The target was a DUF2283 domain-containing protein from Methanolobus, or possibly one domain of it. Its site lay mostly on beta strands, where aromatic and aliphatic side chains sat among acidic ones, with a loop alongside. The binder was a helical minibinder of 84 residues. Every structure and outcome here reflected a computer prediction of the interface, and none came from an experiment.

Target sequence: MSERRIKREAASDYDVQNDSFFAYSKDVKYKSSIDIDGIILDIGEDNSIMGIEILDASKKFGISKYDVQHYKKLNVQMDISPKVIDLKMTMRVGKRNAEVLREAAASALNIMNLPVGSDSLAVGM

Starting binder sequence: NEEEEELEELYEEVAEEFKEQMNEAAKNKDVERLEELKEKFGEVIEKILEKIKKLGSDDNYDLLRMLALRLKRLFDRAIERVRQ

Backbone model:
């Protein structure tokens, strides 16, 4: 059992047909959702990441749908400043006998005036 | 709570059925059917979620509501793709 570093259990679901990767935390109360260039953040009442849906995931990470389906780990970092919300996503996938790291990022204006802060979500190994 | 578990299983069966019908309608490029399915999904799933809320914890309700919103987004994406 993890030492509850984030105190959240996280899971994922990949819809291969629609190329939609969804990751979520089970113990967060939902507040709202933000669409950042085809990456949807589900924000909890404590302004943490409750869920993230990455539309066109294979294209955004530049890998095959097979690689997304068999990913090893996803890390999502969200940084909120007064004017901007920044996302950095890192997916680790296996390639033959090695692991490869792929990154995707997105930014949007902080139109909802979410308070300054940061959070991260990790799913996988 | 066995009643809550039965409602959660019903939720999953309903969501899976609508997702399968969504994928079929999208394959057939049937925008009218996609819009109909989205509307019906919203009506049916909301009723199930209200029952779960009355019987279960707020945490289960919030999670299942978020997953329903995700499926509604998939409907919107399918409609958008067909209309292009």
């Amino acid at each position: 059992m993890s030492e509850r570093r984030i105190k959240r259990e996280a899971a994922s679901d990949y819809d291969v047909q629609n190329d939609s990767f969804f990751a979520y935390s089970k113990d967060v109360k939902y507040k709202s959702s933000i669409d950042i260039d085809g990456i949807i953040l589900d924000i909890g009442e404590d302004n943490s990441i409750m869920g993230i849906e990455i539309l066109d995931a294979s294209k955004k990470f530049g890998i095959s749908k097979y690689d997304v389906q068999h990913y090893k780990k996803l890390n999502v970092q969200m940084d909120i400043s007064p004017k901007v919300i920044d996302l950095k996503m890192t997916m680790r996938v296996g390639k033959r006998n090695a692991e490869v790291l792929r990154e995707a990022a997105a930014s949007a204006l902080n139109i909802m005036n979410l308070p300054v802060g940061s959070d991260s979500l990790a799913v996988g190994m | 709570n066995e009643e809550e578990e039965e409602l959660e299983e019903l939720y999953e069966e309903v969501a899976e059925e609508f997702k399968e019908q969504m994928n079929e309608a999208a394959k057939n490029k049937d925008v009218e059917r996609l819009e109909e399915l989205k509307e019906k999904f919203g009506e049916v799933i909301e009723k199930i979620l209200e029952k779960i809320k009355k019987l279960g914890s707020d945490d289960n309700y919030d999670l299942l509501r978020m997953l329903a919103l995700r499926l509604k987004r998939l409907f919107d994406r399918a409609i958008e793709r067909v209309r292009q």

The starting design, which served as the first incumbent, met the target mainly through its third helix, with some help from its first. Each mutant was made from the incumbent of the time and compared with it. All mutations were in the binder.

The first mutant changed M to Y at position 66 and L to I at position 69. M66 had rested on target F22, Y24, D42 and M50, and L69 on target Y30. Checked in silico, it looked like a large upgrade in binding and became the incumbent. Y66 kept the methionine's partners, reached target Y30 and hydrogen-bonded to target D42, while I69 stayed on Y30. Tyrosine probably suited this mix of rings and a carboxylate, though the mutations were not tested separately.

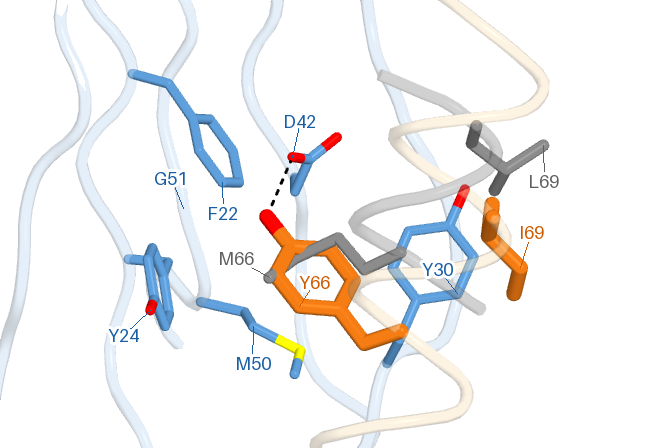
M to Y at position 66 and L to I at position 69 near target F22, Y24, Y30, D42 and M50, with old side chains gray, new ones orange and target residues blue. In every panel, a dashed line is a polar contact in that particular model; the text goes by what most predictions agree on, which may be fewer bonds.

Next came L to F at position 63 and R to K at position 70. L63 had touched target Y24 and K26, while R70 lay on target F22 and paired with D13 and E53. Against the incumbent, predicted binding was far inferior. K70 formed neither salt bridge, F63 lost target K26, and binder Y66 and L67 came off target Y24. Crowding by the new ring and weaker charge pairing were both plausible causes.

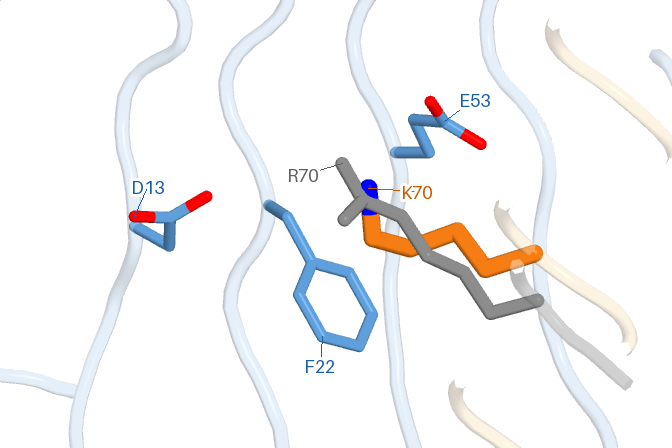
R to K at position 70, with target D13, F22 and E53.

Another mutant changed R to L at position 65 and R to Y at position 73. R65 had only grazed target Y30, whereas R73 engaged target S33 and I40 and formed salt bridges with D42 and E53. Its modelled binding was judged far worse. Neither replacement kept a steady contact, and removing the positive charge between those two acids was the likelier cost.

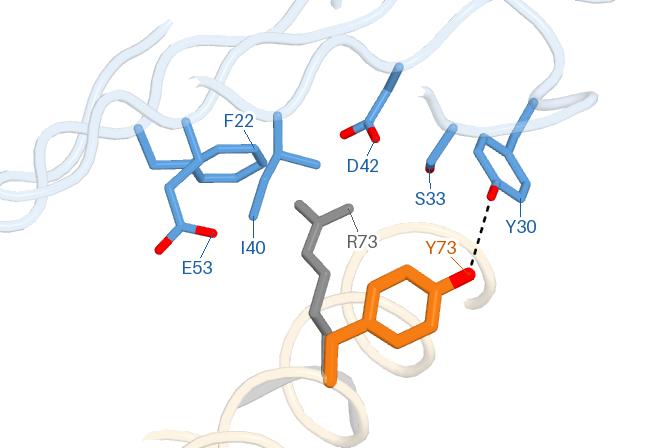
R to Y at position 73, with target S33, I40, D42 and E53.

Y to W at position 66 was paired with L to V at position 74. Y66 had filled the aromatic patch and hydrogen-bonded to target D42, and L74 had brushed target E53. Benchmarked against the incumbent, the mutant ranked lower for predicted binding. V74 remained marginal. W66 covered the same residues without the hydrogen bond, and binder I69 lost target Y30, suggesting that the larger ring fitted less well.

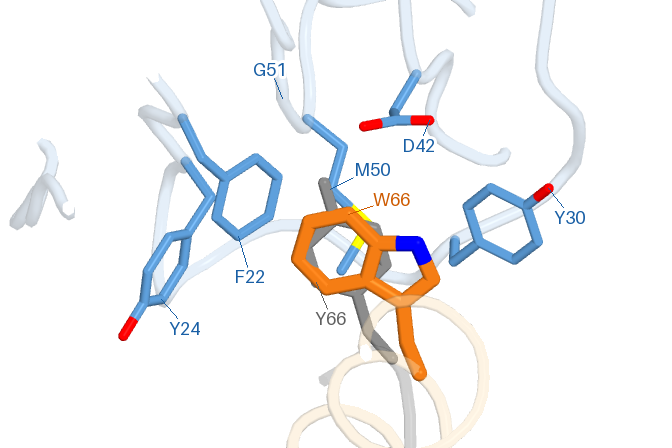
Y to W at position 66, with target F22, Y24, Y30, D42 and M50.

E to L at position 8 and D to K at position 59 replaced two residues with no lasting target contact. In silico this looked like a binding upgrade, and the mutant became the incumbent. L8 stayed off the target, but K59 formed a salt bridge with target D27. Binder R77 also gained target E53, while R70 lost target D13. Reversing the charge beside an acidic loop residue probably helped.

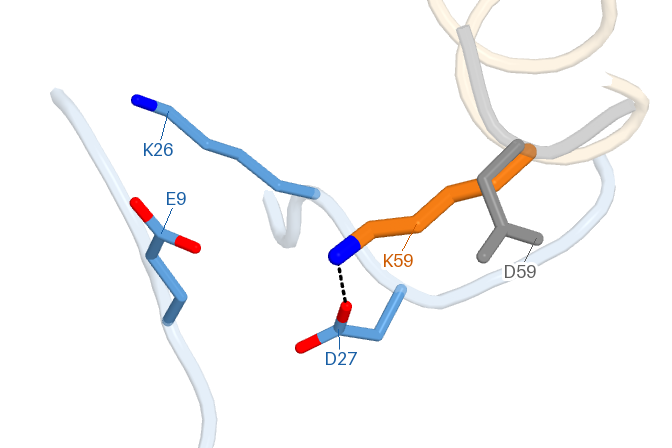
D to K at position 59, with target E9, K26 and D27.

The next mutant changed L to M at position 67 and R to T at position 81. L67 had sat against target F22 and Y24, and R81 had just reached target N18. Its computed binding was found to be inferior. M67 kept both aromatic partners, T81 made no steady contact, and binder L63 lost target K26. Flexible methionine may have fitted less snugly, or the lost positive charge may have mattered.

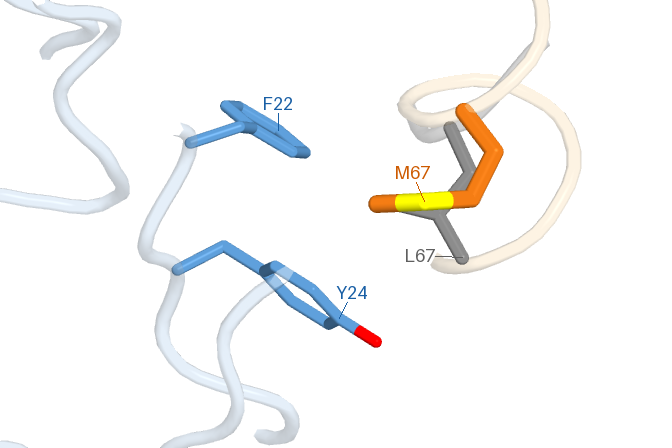
L to M at position 67, with target F22 and Y24.

R to H at position 70 came with L to Y at position 74. R70 had contacted target F22 and E53, and L74 had skimmed E53. Predicted binding was judged about equivalent, so the incumbent stayed. H70 lay on both of the arginine's partners and hydrogen-bonded to E53, while Y74 touched target D15 and hydrogen-bonded to S20. These contacts may have offset the lost salt bridge.

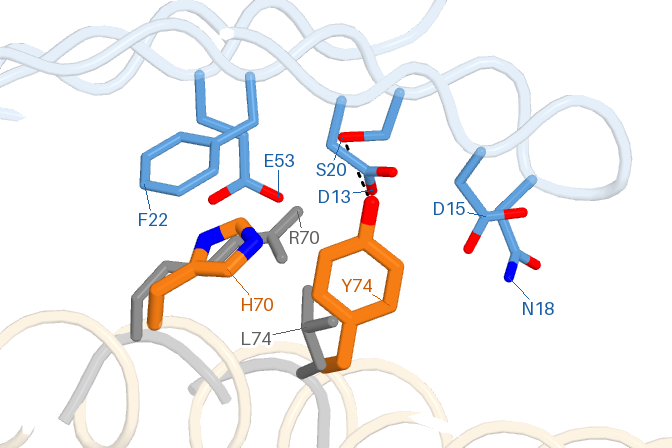
R to H at position 70 and L to Y at position 74, with target D15, S20, F22 and E53.

L to T at position 67 and R to E at position 81 replaced the leucine on target F22 and Y24 and the arginine near target N18. The mutant ranked far below the incumbent for predicted binding. Neither new residue held a contact. Threonine was probably too short and polar for the aromatic pair, and an added negative charge may have suited this acidic target poorly.

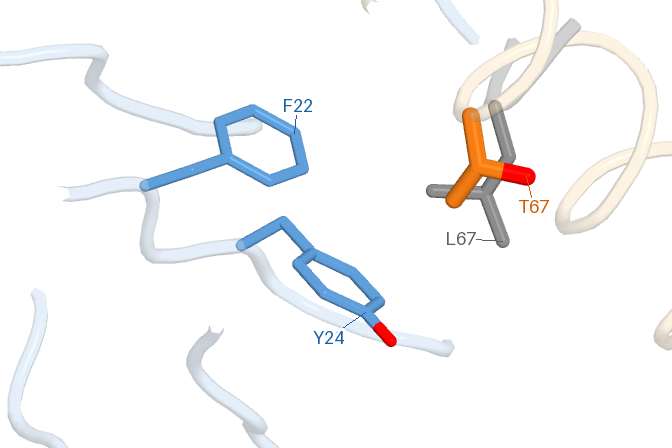
L to T at position 67, with target F22 and Y24.

D to T at position 62 was combined with L to F at position 63. D62 had leaned on target K29, and L63 on target Y24 and K26. The computed result looked like a large downgrade in binding. Both replacements kept those contacts, but binder R77 lost target E53 and L67 again lost target Y24. Since L67 slipped in both F63 mutants, the ring may have disturbed its neighbour's packing.

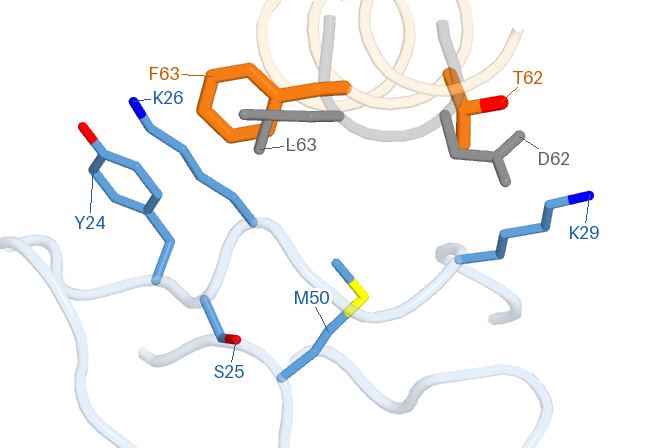
D to T at position 62 and L to F at position 63, with target Y24, K26 and K29.

A further mutant changed I to V at position 69 and R to V at position 81. I69 had covered target Y30, and R81 had lightly touched target N18. Set against the incumbent, its predicted binding was inferior. V69 still met Y30, V81 had no steady partner, and binder R77 lost its salt bridge to target E53. Reduced packing or reduced positive charge could have been responsible.

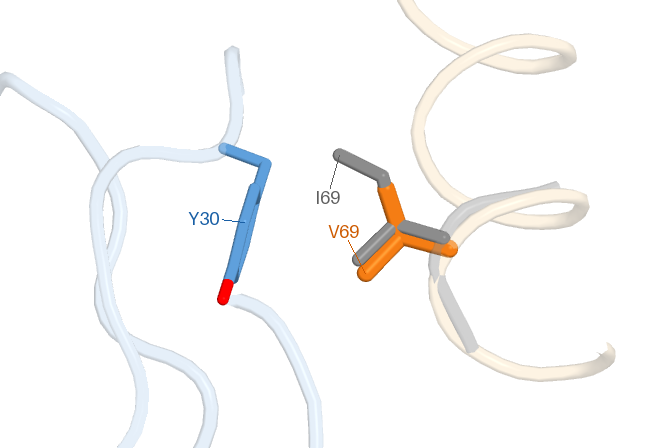
I to V at position 69, with target Y30.

D to L at position 62 came with L to P at position 67. D62 had touched target K29, and L67 target F22 and Y24. Modelled binding was judged far worse. L62 stayed on K29, but P67 lost both rings, and binder K59 and L63 let go of the target too. Proline lacks the backbone hydrogen a helix needs, so it probably distorted the main binding helix.

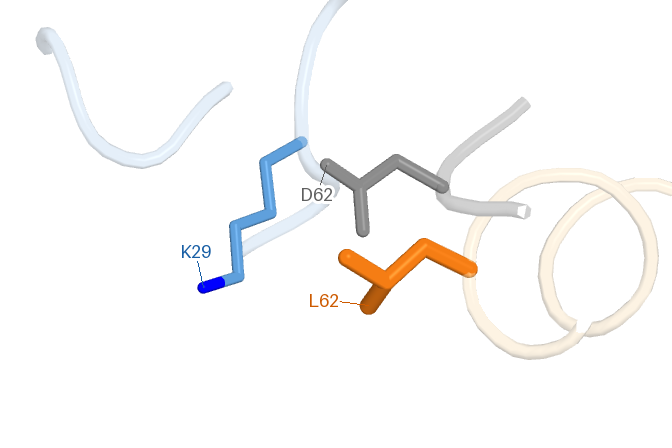
D to L at position 62, with target K29.

K to Y at position 19 and K to H at position 59 replaced lysines then paired with target D13 and D27, respectively. The mutant ranked about equally for predicted binding and was not kept. Y19 hydrogen-bonded to target D15, H59 bonded to the backbone of target K26, and binder R70 regained target D13. The new polar contacts apparently made up for the old ones.

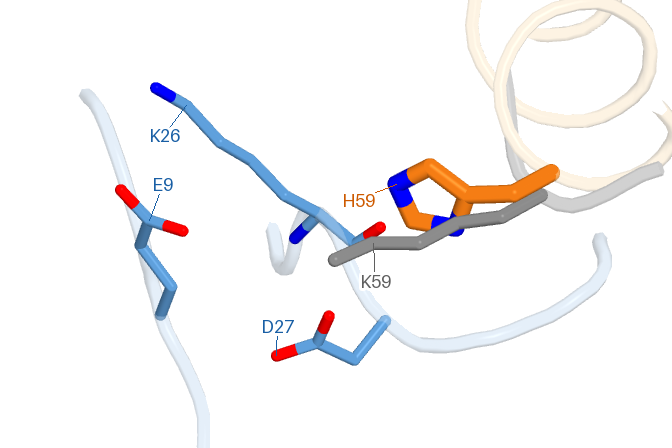
K to H at position 59, with target E9, K26 and D27.

The next mutant changed L to E at position 63 and I to L at position 69. L63 had lain against target Y24 and K26, and I69 against target Y30. In silico, binding looked like a wash, and the incumbent stayed. E63 kept both partners and added a hydrogen bond to Y24, while L69 remained on Y30. Position 63 seemed to accept a polar side chain of moderate size.

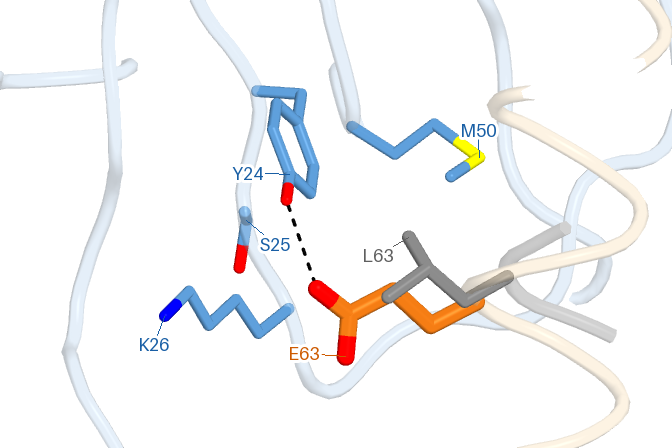
L to E at position 63, with target Y24, K26 and M50.

Y to W at position 66 returned, now with R to K at position 77. Y66 had spanned the aromatic patch and target D42, while R77 paired with target E53 and touched L55. Predicted binding was found to be far inferior. The binder shifted, K77 moved to target D56, and binder K59 and L63 lost target D27 and Y24, respectively. W66 did hydrogen-bond to D42 here, so that bond alone was apparently not enough. Either mutation could have caused the shift.

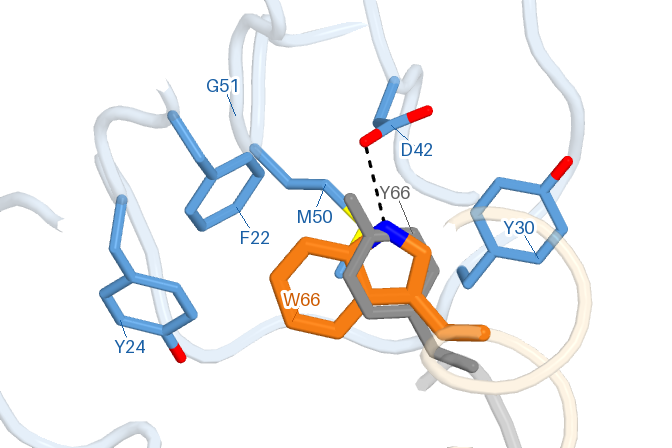
Y to W at position 66, with target F22, Y24, Y30, D42 and M50.

L to I at position 63 was paired with Y to L at position 66. Both old residues had touched target Y24, with L63 also on K26 and Y66 on F22, Y30, D42 and M50. Computed binding was judged worse. I63 lost Y24, and L66 lost Y30 and the hydrogen bond to D42. Thinner coverage of the aromatic patch was the likely reason.

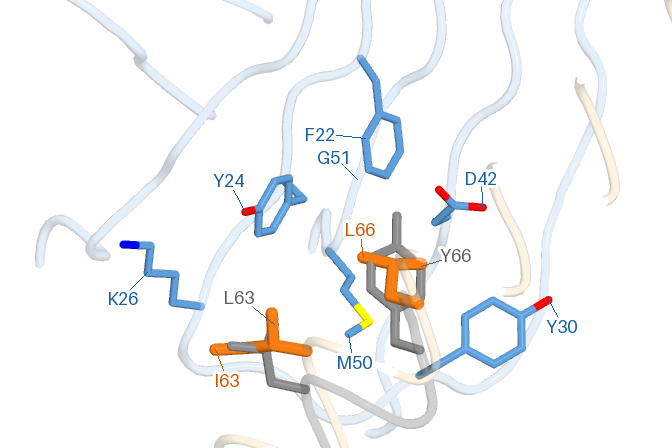
L to I at position 63 and Y to L at position 66, with target Y24, K26, Y30 and D42.

Another mutant changed L to F at position 67 and R to H at position 73. L67 had met target F22 and Y24, and R73 target I40, D42 and E53. It ranked far lower than the incumbent for predicted binding. F67 kept both rings, although binder Y66 lost target Y24. H73 merely brushed target Y30 and S33. Short and mostly neutral, histidine probably could not replace arginine between the acids.

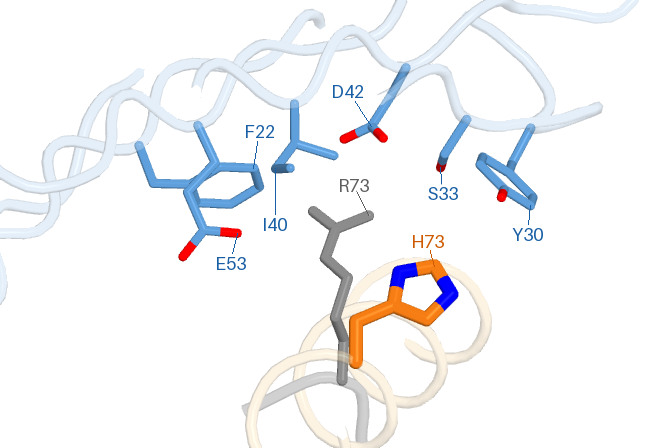
R to H at position 73, with target Y30, S33, I40, D42 and E53.

K to Q at position 19 came with L to K at position 74. K19 had paired with target D13, and L74 had hardly reached target E53. Checked in silico, the mutant looked like a binding upgrade and became the incumbent. Q19 made no steady contact, but K74 formed a salt bridge with target D15, and binder R70 took over target D13. Lysine probably suited this acidic edge better than leucine had.

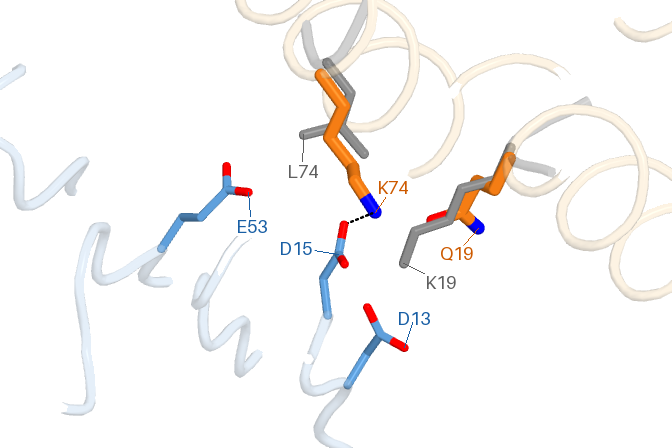
L to K at position 74 and K to Q at position 19, with target D13, D15 and E53.

That mutant was the best design overall, with a confidently modelled interface and far better predicted binding than the start. It carried forward L8, Q19, K59, Y66, I69 and K74.

Final binder sequence: NEEEEELLELYEEVAEEFQEQMNEAAKNKDVERLEELKEKFGEVIEKILEKIKKLGSDKNYDLLRYLAIRLKRKFDRAIERVRQ

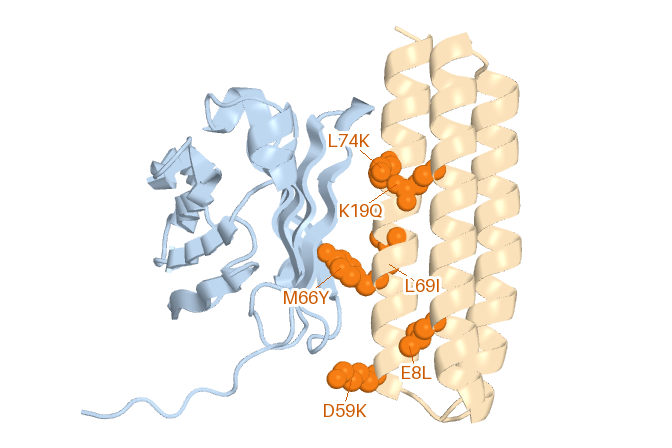
The final complex, with the target pale blue, the binder pale orange and side chains that differ from the start as orange spheres.

The predictions favored a helix with a hydrophobic center and positive flanks, although mutations always came in pairs and each position's role was inferred. At the center, they favored binder Y66 across target F22, Y24, Y30 and M50, with a hydrogen bond to D42. Binder L67 covered target F22 and Y24, I or L at 69 covered Y30, and L or E at 63 met Y24 and K26. Around these, they favored binder R73 between target D42 and E53, R70 by D13 and E53, R77 by E53 and L55, K74 by D15 and K59 by D27. Histidine at 59 or 70 was tolerated in mutants that gained other polar contacts.

The predictions disfavored mutants carrying F at binder position 63, W or L at 66, or M, T, F or P at 67. They also disfavored those that replaced R73 or exchanged R70 or R77 for lysine. Every mutant lacking binder R81 fared worse as well, but each carried a second change in the hydrophobic center, so the value of that arginine remained uncertain.